The target here is a nitrogen regulatory protein P-II family member from Bacteroidales, possibly just one domain of it; P-II proteins are widespread regulators of nitrogen metabolism.

Target: MKLIVVMSVEDVKDSILAILQKASVPVLSMVDTKGMKPAVSLAFAASWLGKEKQIYNSLLYFSFTDEEKANRVVSLIDEYNNQEKCIFPAHAFVLPVENSSLK

The binder is a nanobody, numbered straight along the chain.

Starting design: QVKLEESGGGLVQAGGSLRLSCAASGSPLGKLLVGWFRQAPGKEREFVADIIGSGGDAYYADSVKGRFTIYRDNYKNTVYLQMNSLKPEDTAVYYCNAERIKHLRDYWGQGTQVTVSS

Here is the predicted structure of the unmutated complex.
Amino acid sequence: MKLIVVMSVEDVKDSILAILQKASVPVLSMVDTKGMKPAVSLAFAASWLGKEKQIYNSLLYFSFTDEEKANRVVSLIDEYNNQEKCIFPAHAFVLPVENSSLK
Amino acid sequence: QVKLEESGGGLVQAGGSLRLSCAASGSPLGKLLVGWFRQAPGKEREFVADIIGSGGDAYYADSVKGRFTIYRDNYKNTVYLQMNSLKPEDTAVYYCNAERIKHLRDYWGQGTQVTVSS
């Protein structure tokens, strides 16, 4: 059993949920989070666009699933990030589950 | 606008092989999630295989694992489905699908018939 964790900005929630559905992830949990970028360079801070966003709304999605489904999520997130340049790419992580109470 | 043309279908005896082709115009297939679906008469369309544009990872339905191989030729802007060890239950219309995941938009070909005789 694996834990799949996905993180993204809130604005792209529908795309990430579609990916998780395509991978047949059985049960999904979703947590509202606040993302923060550390200080940016002076050149970027001085851009004519103005204010740099330091805190942004983000989401953490996680599910316990099998290795094949977890690896498929990683592949689809990589494709999501590849299809157009992303200012805020999505991230996917697979972690092993060493033990659980629901055996 | 993405336009997909399937080819390579036909009649084949059980145990035989076919190679389906999906040629695209309007966008590079290396920037799309490209896959094959099939629909037998009286059944719902089902997933067969897909390949991501980045890195070329492939994913297969359990019913075709080990018999079918999907691969891409970026020079020809074409995705292939090599179908080996064909069975009568593989008989269906095979459809190519290409998806822009970020925009929740996909494109379908017109389909190519595959018939596997006993």

In the starting model, the nanobody sits across helical surface of the target (D14 to K22, and E68 to N82) and the loop that follows, Q83 to C86. CDR3 covers the loop and the D14 to K22 stretch: I101 packs on I19, E79, Y80 and Q83, while E99 forms a salt bridge with K22. CDR1 adds L33, against K22 and L76. CDR2 lies along E79, with D50 paired to R72. At the edge, framework K65 pairs with E68, although binder D62 sits near that same acid with like charge. Everything below, structures and outcomes alike, is inferred by computation; nothing has been measured. I call the best design so far the template, and each new design is compared with it.

The first design carries the mutations L32A and D50N. In the template, L32 in CDR1 makes only slight contact with target E79 and Q83, while D50 in CDR2 holds the salt bridge with R72. The pair is predicted to destabilize the complex badly, and the template stays. The model gives no reliable placement for either new residue. Asparagine is neutral, so losing the charge opposite R72 is a likely factor, but L32A came along and the two can't be separated.

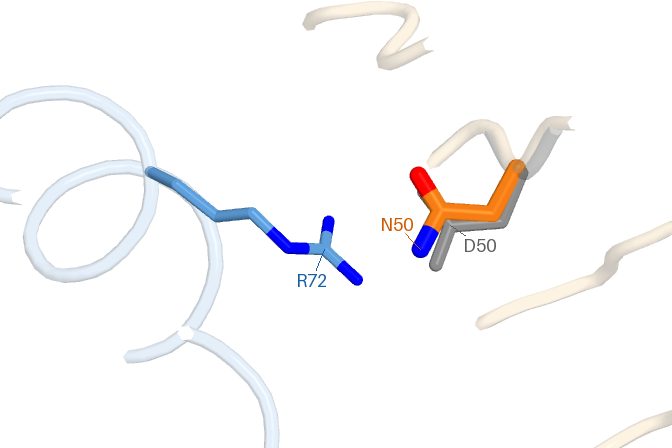
D50N beside target R72, with the variant laid onto the earlier pose: old side chain gray, new one orange, target blue. In every panel, a dashed line is a polar contact in that particular model; the description keeps to bonds found in a majority of the models.

Next come K31R, G53I and S54G. The backbones of K31 and G53 hydrogen-bond to Q83 and E79 respectively. S54 bonds to E79 through both backbone and side chain, and packs on N82. By the score this design is far inferior, so none of the three is kept. The new contacts can't be read with any confidence. One plausible problem is bulk, since isoleucine is far larger than the glycine it replaces, but the trial doesn't isolate it.

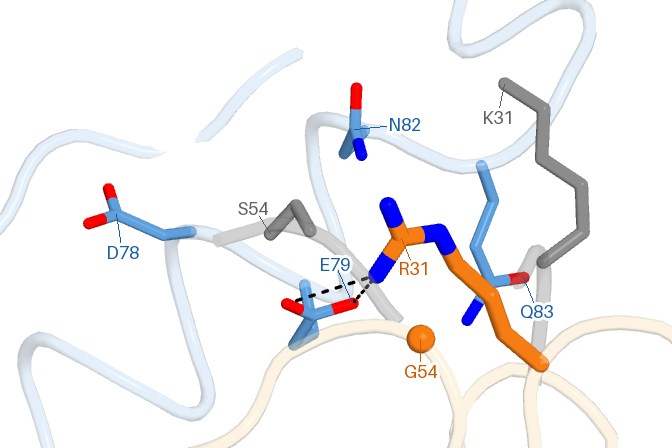
K31R and S54G, with target D78, E79, N82 and Q83.

I52S and S54R stay within CDR2. I52 packs on S75 and E79 of the target; S54 has the E79 bonds and N82 packing just described. Predicted affinity is essentially unchanged, and the template is kept. S52 now only grazes S75 and E79, and R54 keeps the N82 packing but not the E79 bonds. Perhaps the arginine's longer side chain makes up for some of what is lost.

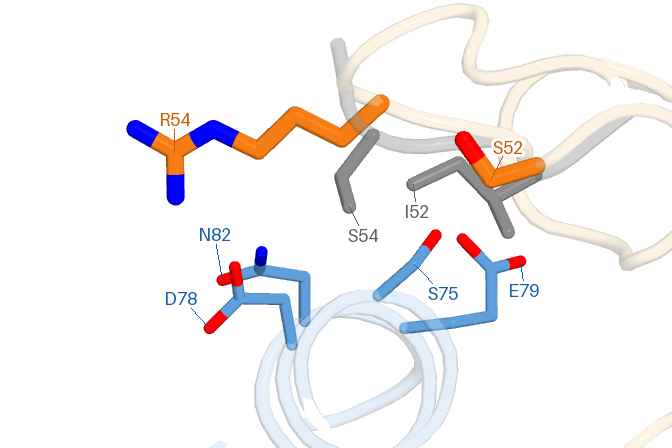
S54R and I52S, with target S75, D78, E79 and N82.

L33F and E99Q reach into CDR1 and CDR3. L33 packs on K22 and L76 and gives E79 a backbone hydrogen bond; E99 has its salt bridge with K22 and a backbone bond to Q83. The modelled interface deteriorates sharply, and both mutations are dropped. No dependable contacts remain to compare. Glutamine can't supply the negative charge that faces K22, which may matter, though the bulkier phenylalanine could be equally to blame.

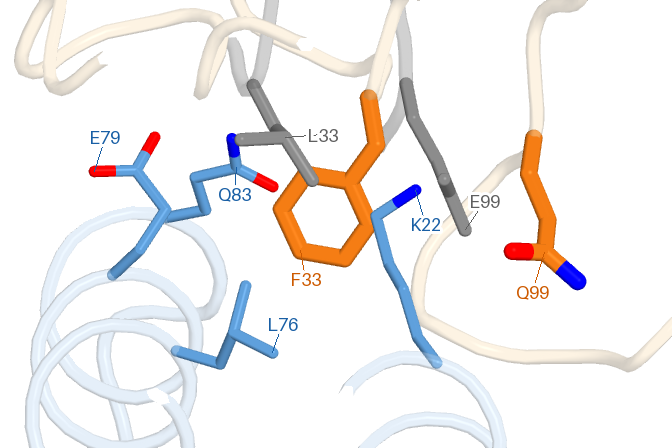
L33F and E99Q, with target K22, L76, E79 and Q83.

I52S and S54R return, now joined by R100S. The first two start from the same contacts as before, and R100 in CDR3 has only a marginal touch on Q83. This design is inferior by the score, plainly though not drastically, and the template stands. R54 now hydrogen-bonds to N82 as well as packing on it, S52 grazes E79, and S100 touches Q83 as lightly as R100 did. Adding R100S to a near-neutral pair coincides with the drop, but these contacts don't explain why.

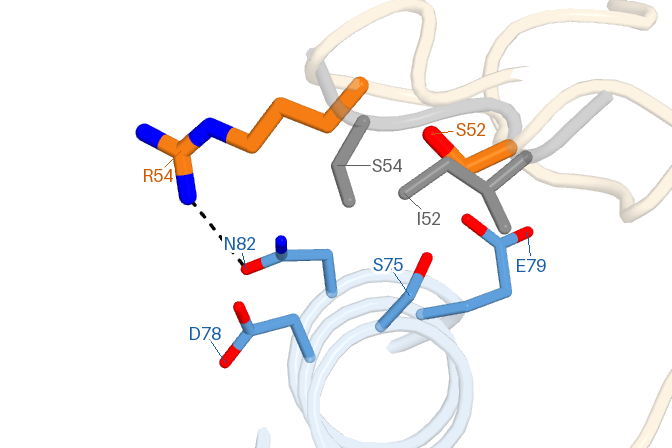
S54R and I52S in the design that also carries R100S, with target S75, D78, E79 and N82.

K31S is a single mutation in CDR1, at the residue whose backbone bonds to Q83. The result is a near tie, so K31 remains in the template. S31 loses that backbone bond and makes only faint contact with E79 and Q83, while S54 picks up a hydrogen bond to N82. The lysine's charge is probably not doing much here.

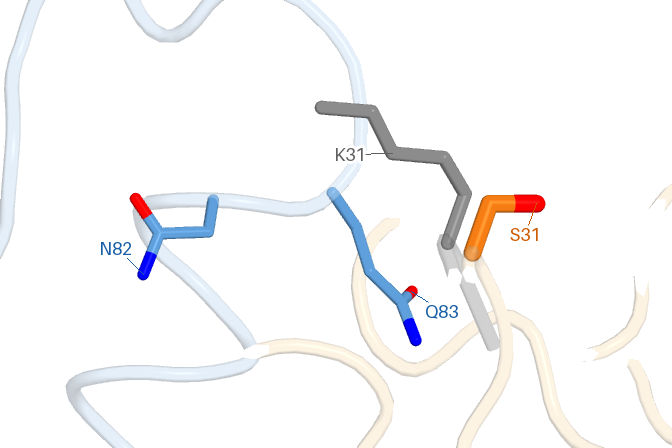
K31S, with target N82 and Q83.

I101A tests the center of CDR3 alone. I101 packs on I19, E79, Y80 and Q83, and its backbone bonds to Q83. Predicted affinity falls steeply, and I101 stays. The model no longer offers a pose worth reading. Alanine is much smaller, so the likely cause is lost packing in the middle of the interface.

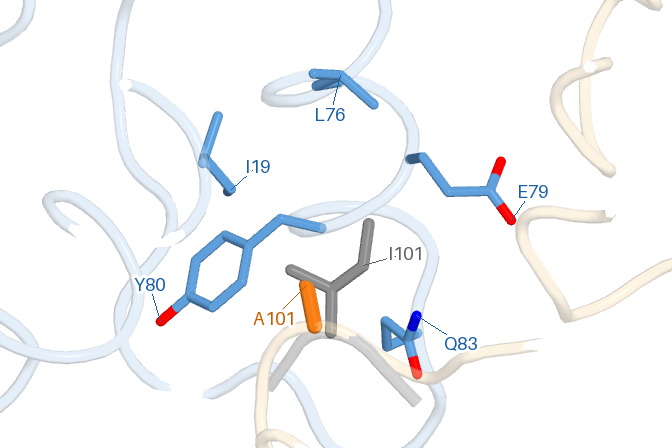
I101A, with target I19, L76, E79, Y80 and Q83.

H103Y is another single change in CDR3. H103 hydrogen-bonds to E84 and packs against it. The mutation is predicted to neither stabilize nor destabilize the complex noticeably, and H103 is retained. Y103 has no lasting contact with the target, which suggests that the histidine's hold on E84 adds little.

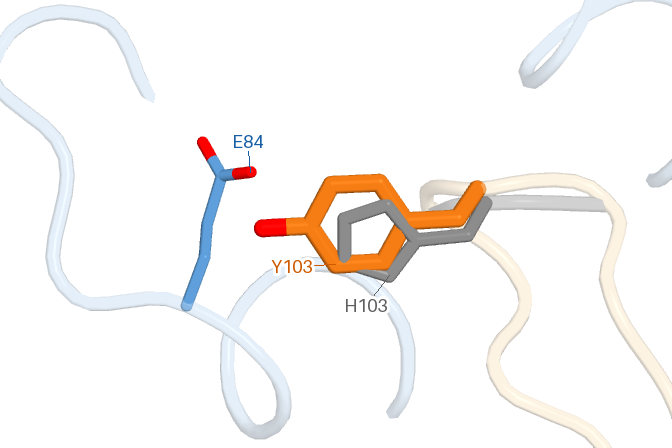
H103Y, with target E84.

K31Y, I52L and E99Q span all three CDRs. K31 offers its backbone bond to Q83, I52 packs on S75 and E79, and E99 pairs with K22 while its backbone holds Q83. The complex is predicted to be less stable, and the template doesn't change. None of the three new residues is placed reliably. Losing the charge that faces K22 again fits the result, but E99Q has company here too.

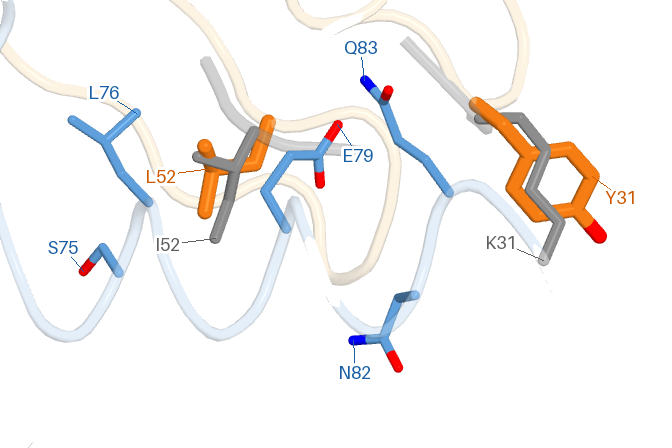
I52L and K31Y, with target S75, L76, E79, N82 and Q83.

I101L goes back to the center of CDR3, where the isoleucine packs on I19, E79, Y80 and Q83. This design is superior by the score and becomes the new template, so L101 is carried forward. L101 keeps its packing on E79, Y80 and Q83 and its backbone bond to Q83, though I19 drops off the list; S54 gains a hydrogen bond to N82. Leucine is as large and greasy as isoleucine but branches differently, so a slightly better fit is a reasonable guess.

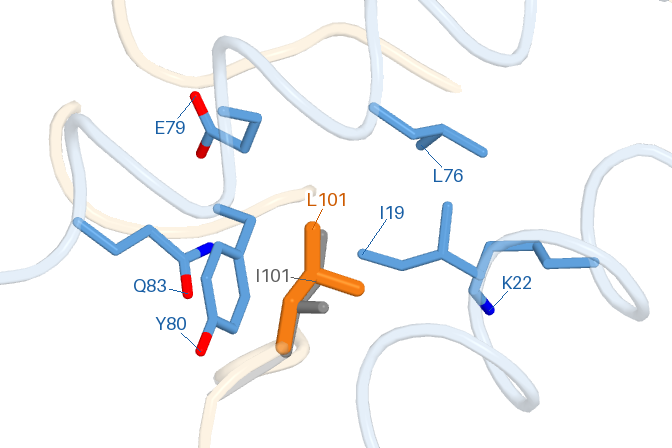
I101L, with target I19, K22, L76, E79, Y80 and Q83.

I52S, G53S and S54R rework the tip of CDR2. In the current template, I52 packs on E79, the backbone of G53 bonds to E79, and S54 bonds to N82. The modelled interface improves, and all three mutations join the template. S53 keeps the backbone bond and adds a side-chain bond to E79, R54 packs on N82, and S52 just brushes E79. Nearby, L33 trades L76 for E79, and Y59 gains a bond to E68. The polar serine at 53 may help, but the trio was tested only as a set on this template.

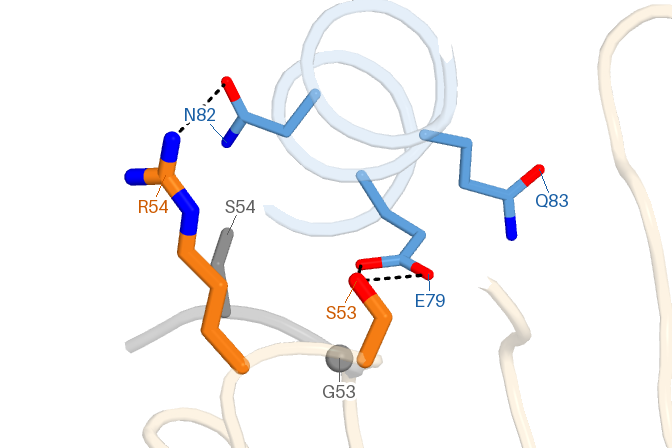
S54R and G53S, with target E79, N82 and Q83.

L33F, L101Y and L104F put aromatic rings at three leucine positions. L33 packs on K22 and E79, with a backbone bond to E79. L101 packs on I19, E79, Y80 and Q83, with backbone bonds to S15 and Q83. L104 packs on D14 and S15. The result is a severe predicted loss, and all three leucines stay. No trustworthy contacts survive for the new residues. Larger, flat side chains probably don't fit these already packed spots, though which one does the damage is unknown.

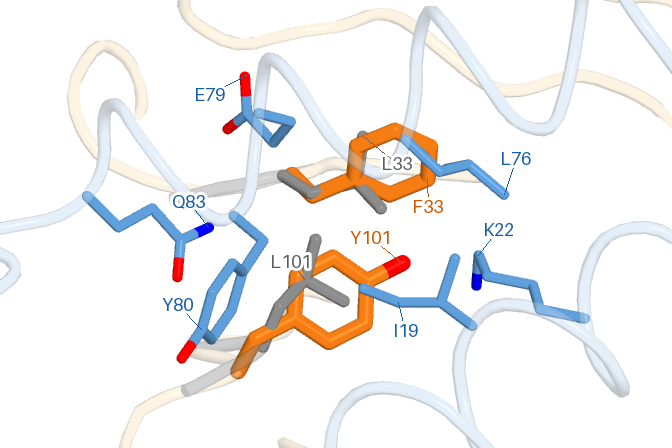
L101Y and L33F, with target I19, K22, L76, E79, Y80 and Q83.

R100S and D106Q both sit in CDR3. In this template R100 forms a salt bridge with E84, while D106 has no steady contact with the target. Predicted affinity rises, and both mutations are carried forward. S100 only skims Q83, and Q106 still makes no steady contact. A salt bridge disappears and nothing visible replaces it, so the contacts don't account for the gain.

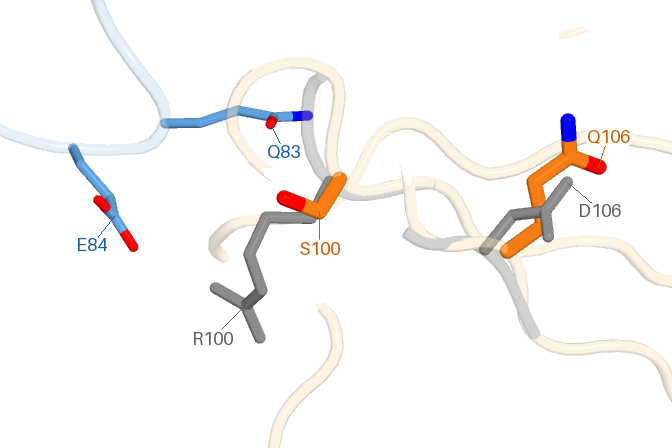
R100S and D106Q, with target Q83 and E84.

K102P, H103L and L104I change three neighbors in CDR3. K102 packs on Y80 and E84 and bonds to S15 through its backbone; H103 bonds to and packs on E84; L104 packs on D14 and S15. The set is predicted to stabilize the complex, and the template takes on all three. P102 keeps the S15 bond and packs on Y80, Q83, K85 and C86. L103 packs on K85, and I104 holds the same contacts as L104. L101 loses its backbone bond to S15. Broader nonpolar packing along the loop is the likely benefit, shared among the three.

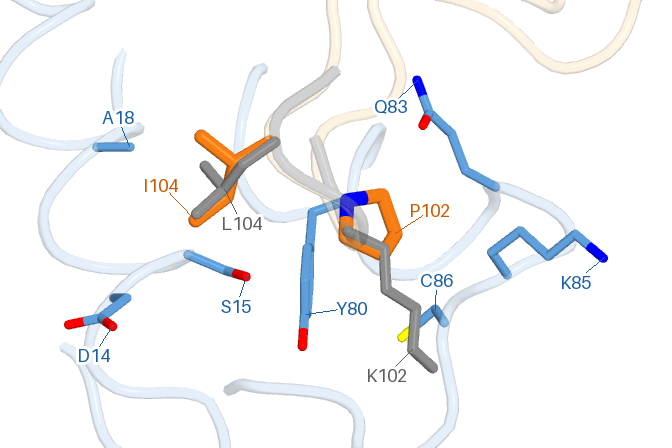
K102P and L104I, with target D14, S15, A18, Y80, Q83, K85 and C86.

L29I and R105K are conservative swaps in CDR1 and CDR3, at residues with no steady target contact. The score barely moves, and L29 and R105 stay. The new residues don't reach the target either, which fits the flat result.

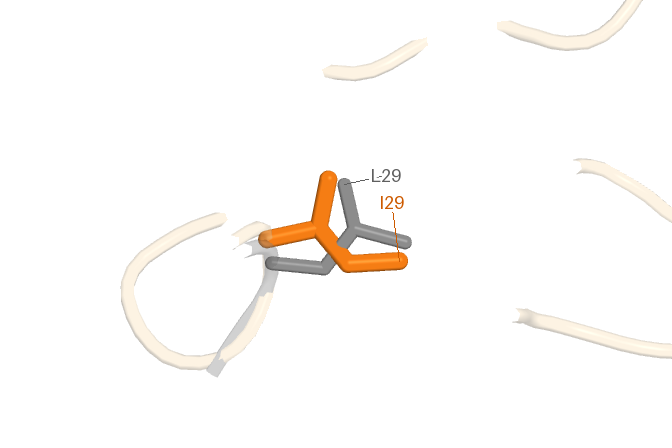
L29I, with no target residue close enough to be drawn.

S100I and L103F alter CDR3 again. S100 lightly touches Q83, and L103 packs on K85. By the score this design is far inferior, and both mutations are rejected. The model finds no reliable position for either side chain. Both replacements are bulkier, so crowding is a fair suspicion, without saying which one matters more.

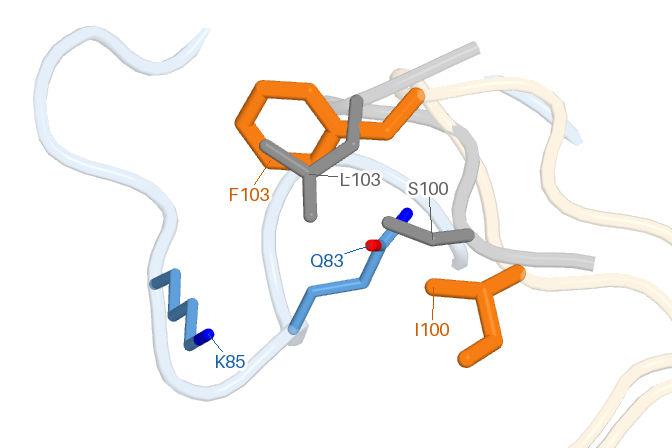
L103F and S100I, with target Q83 and K85.

G30S is a single change in CDR1, at a glycine that makes no steady contact with the target. Predicted affinity holds level, and G30 remains. S30 makes no steady contact either, so there is little at the interface for it to alter.

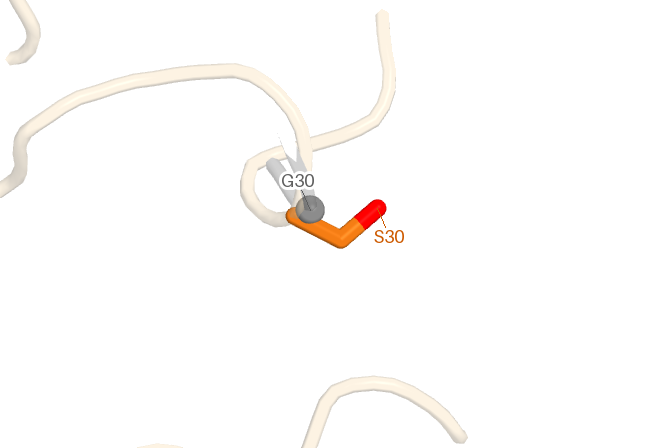
G30S, with no target residue close enough to be drawn.

That leaves the template from the K102P, H103L and L104I design as the overall best. It carries I52S, G53S, S54R, R100S, I101L, K102P, H103L, L104I and D106Q, and is predicted to be far better than the start.

Final design: QVKLEESGGGLVQAGGSLRLSCAASGSPLGKLLVGWFRQAPGKEREFVADISSRGGDAYYADSVKGRFTIYRDNYKNTVYLQMNSLKPEDTAVYYCNAESLPLIRQYWGQGTQVTVSS

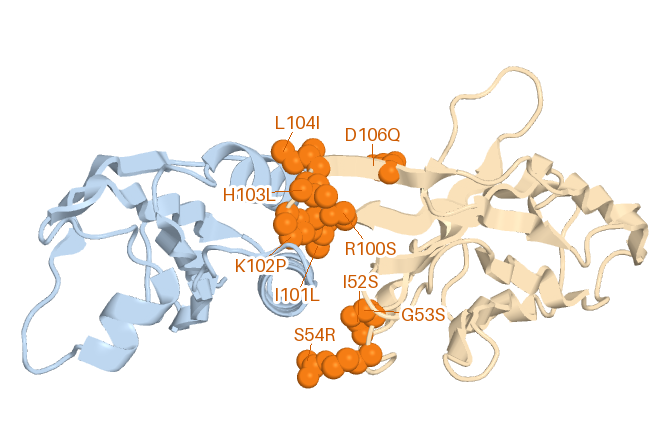
The whole final complex, target pale blue and binder pale orange, with the side chains that differ from the start as orange spheres.

So what do the predictions favor against this target? First, a mid-sized aliphatic residue at 101, set among I19, E79, Y80 and Q83. Leucine beats isoleucine, alanine alone is very costly, and tyrosine appears only in a failed group. Around it, P102, L103 and I104 give nonpolar cover from S15 to the 83–86 loop, but their gain is shared. H103 was replaceable, whereas phenylalanine at 103 or 104 occurs only in groups that fail.

Second, keep charges matched. E99 faces K22 and D50 faces R72, and every design that neutralizes either one does worse, always with other mutations present. K65 pairs with E68 and was never varied. Not every salt bridge earns its place, though: R100S came with a gain once and a loss once, in different company.

Third, CDR2 should offer small polar groups to E79, as S53 does, and a longer side chain to N82, as R54 does. That advice rests on the full trio with S52, since S52 and R54 without S53 gave no gain on the earlier template.

Finally, keep L33, as phenylalanine there appears only in failing groups. Position 31 tolerates serine, and conservative changes at residues that don't touch the target, such as G30S, bring little.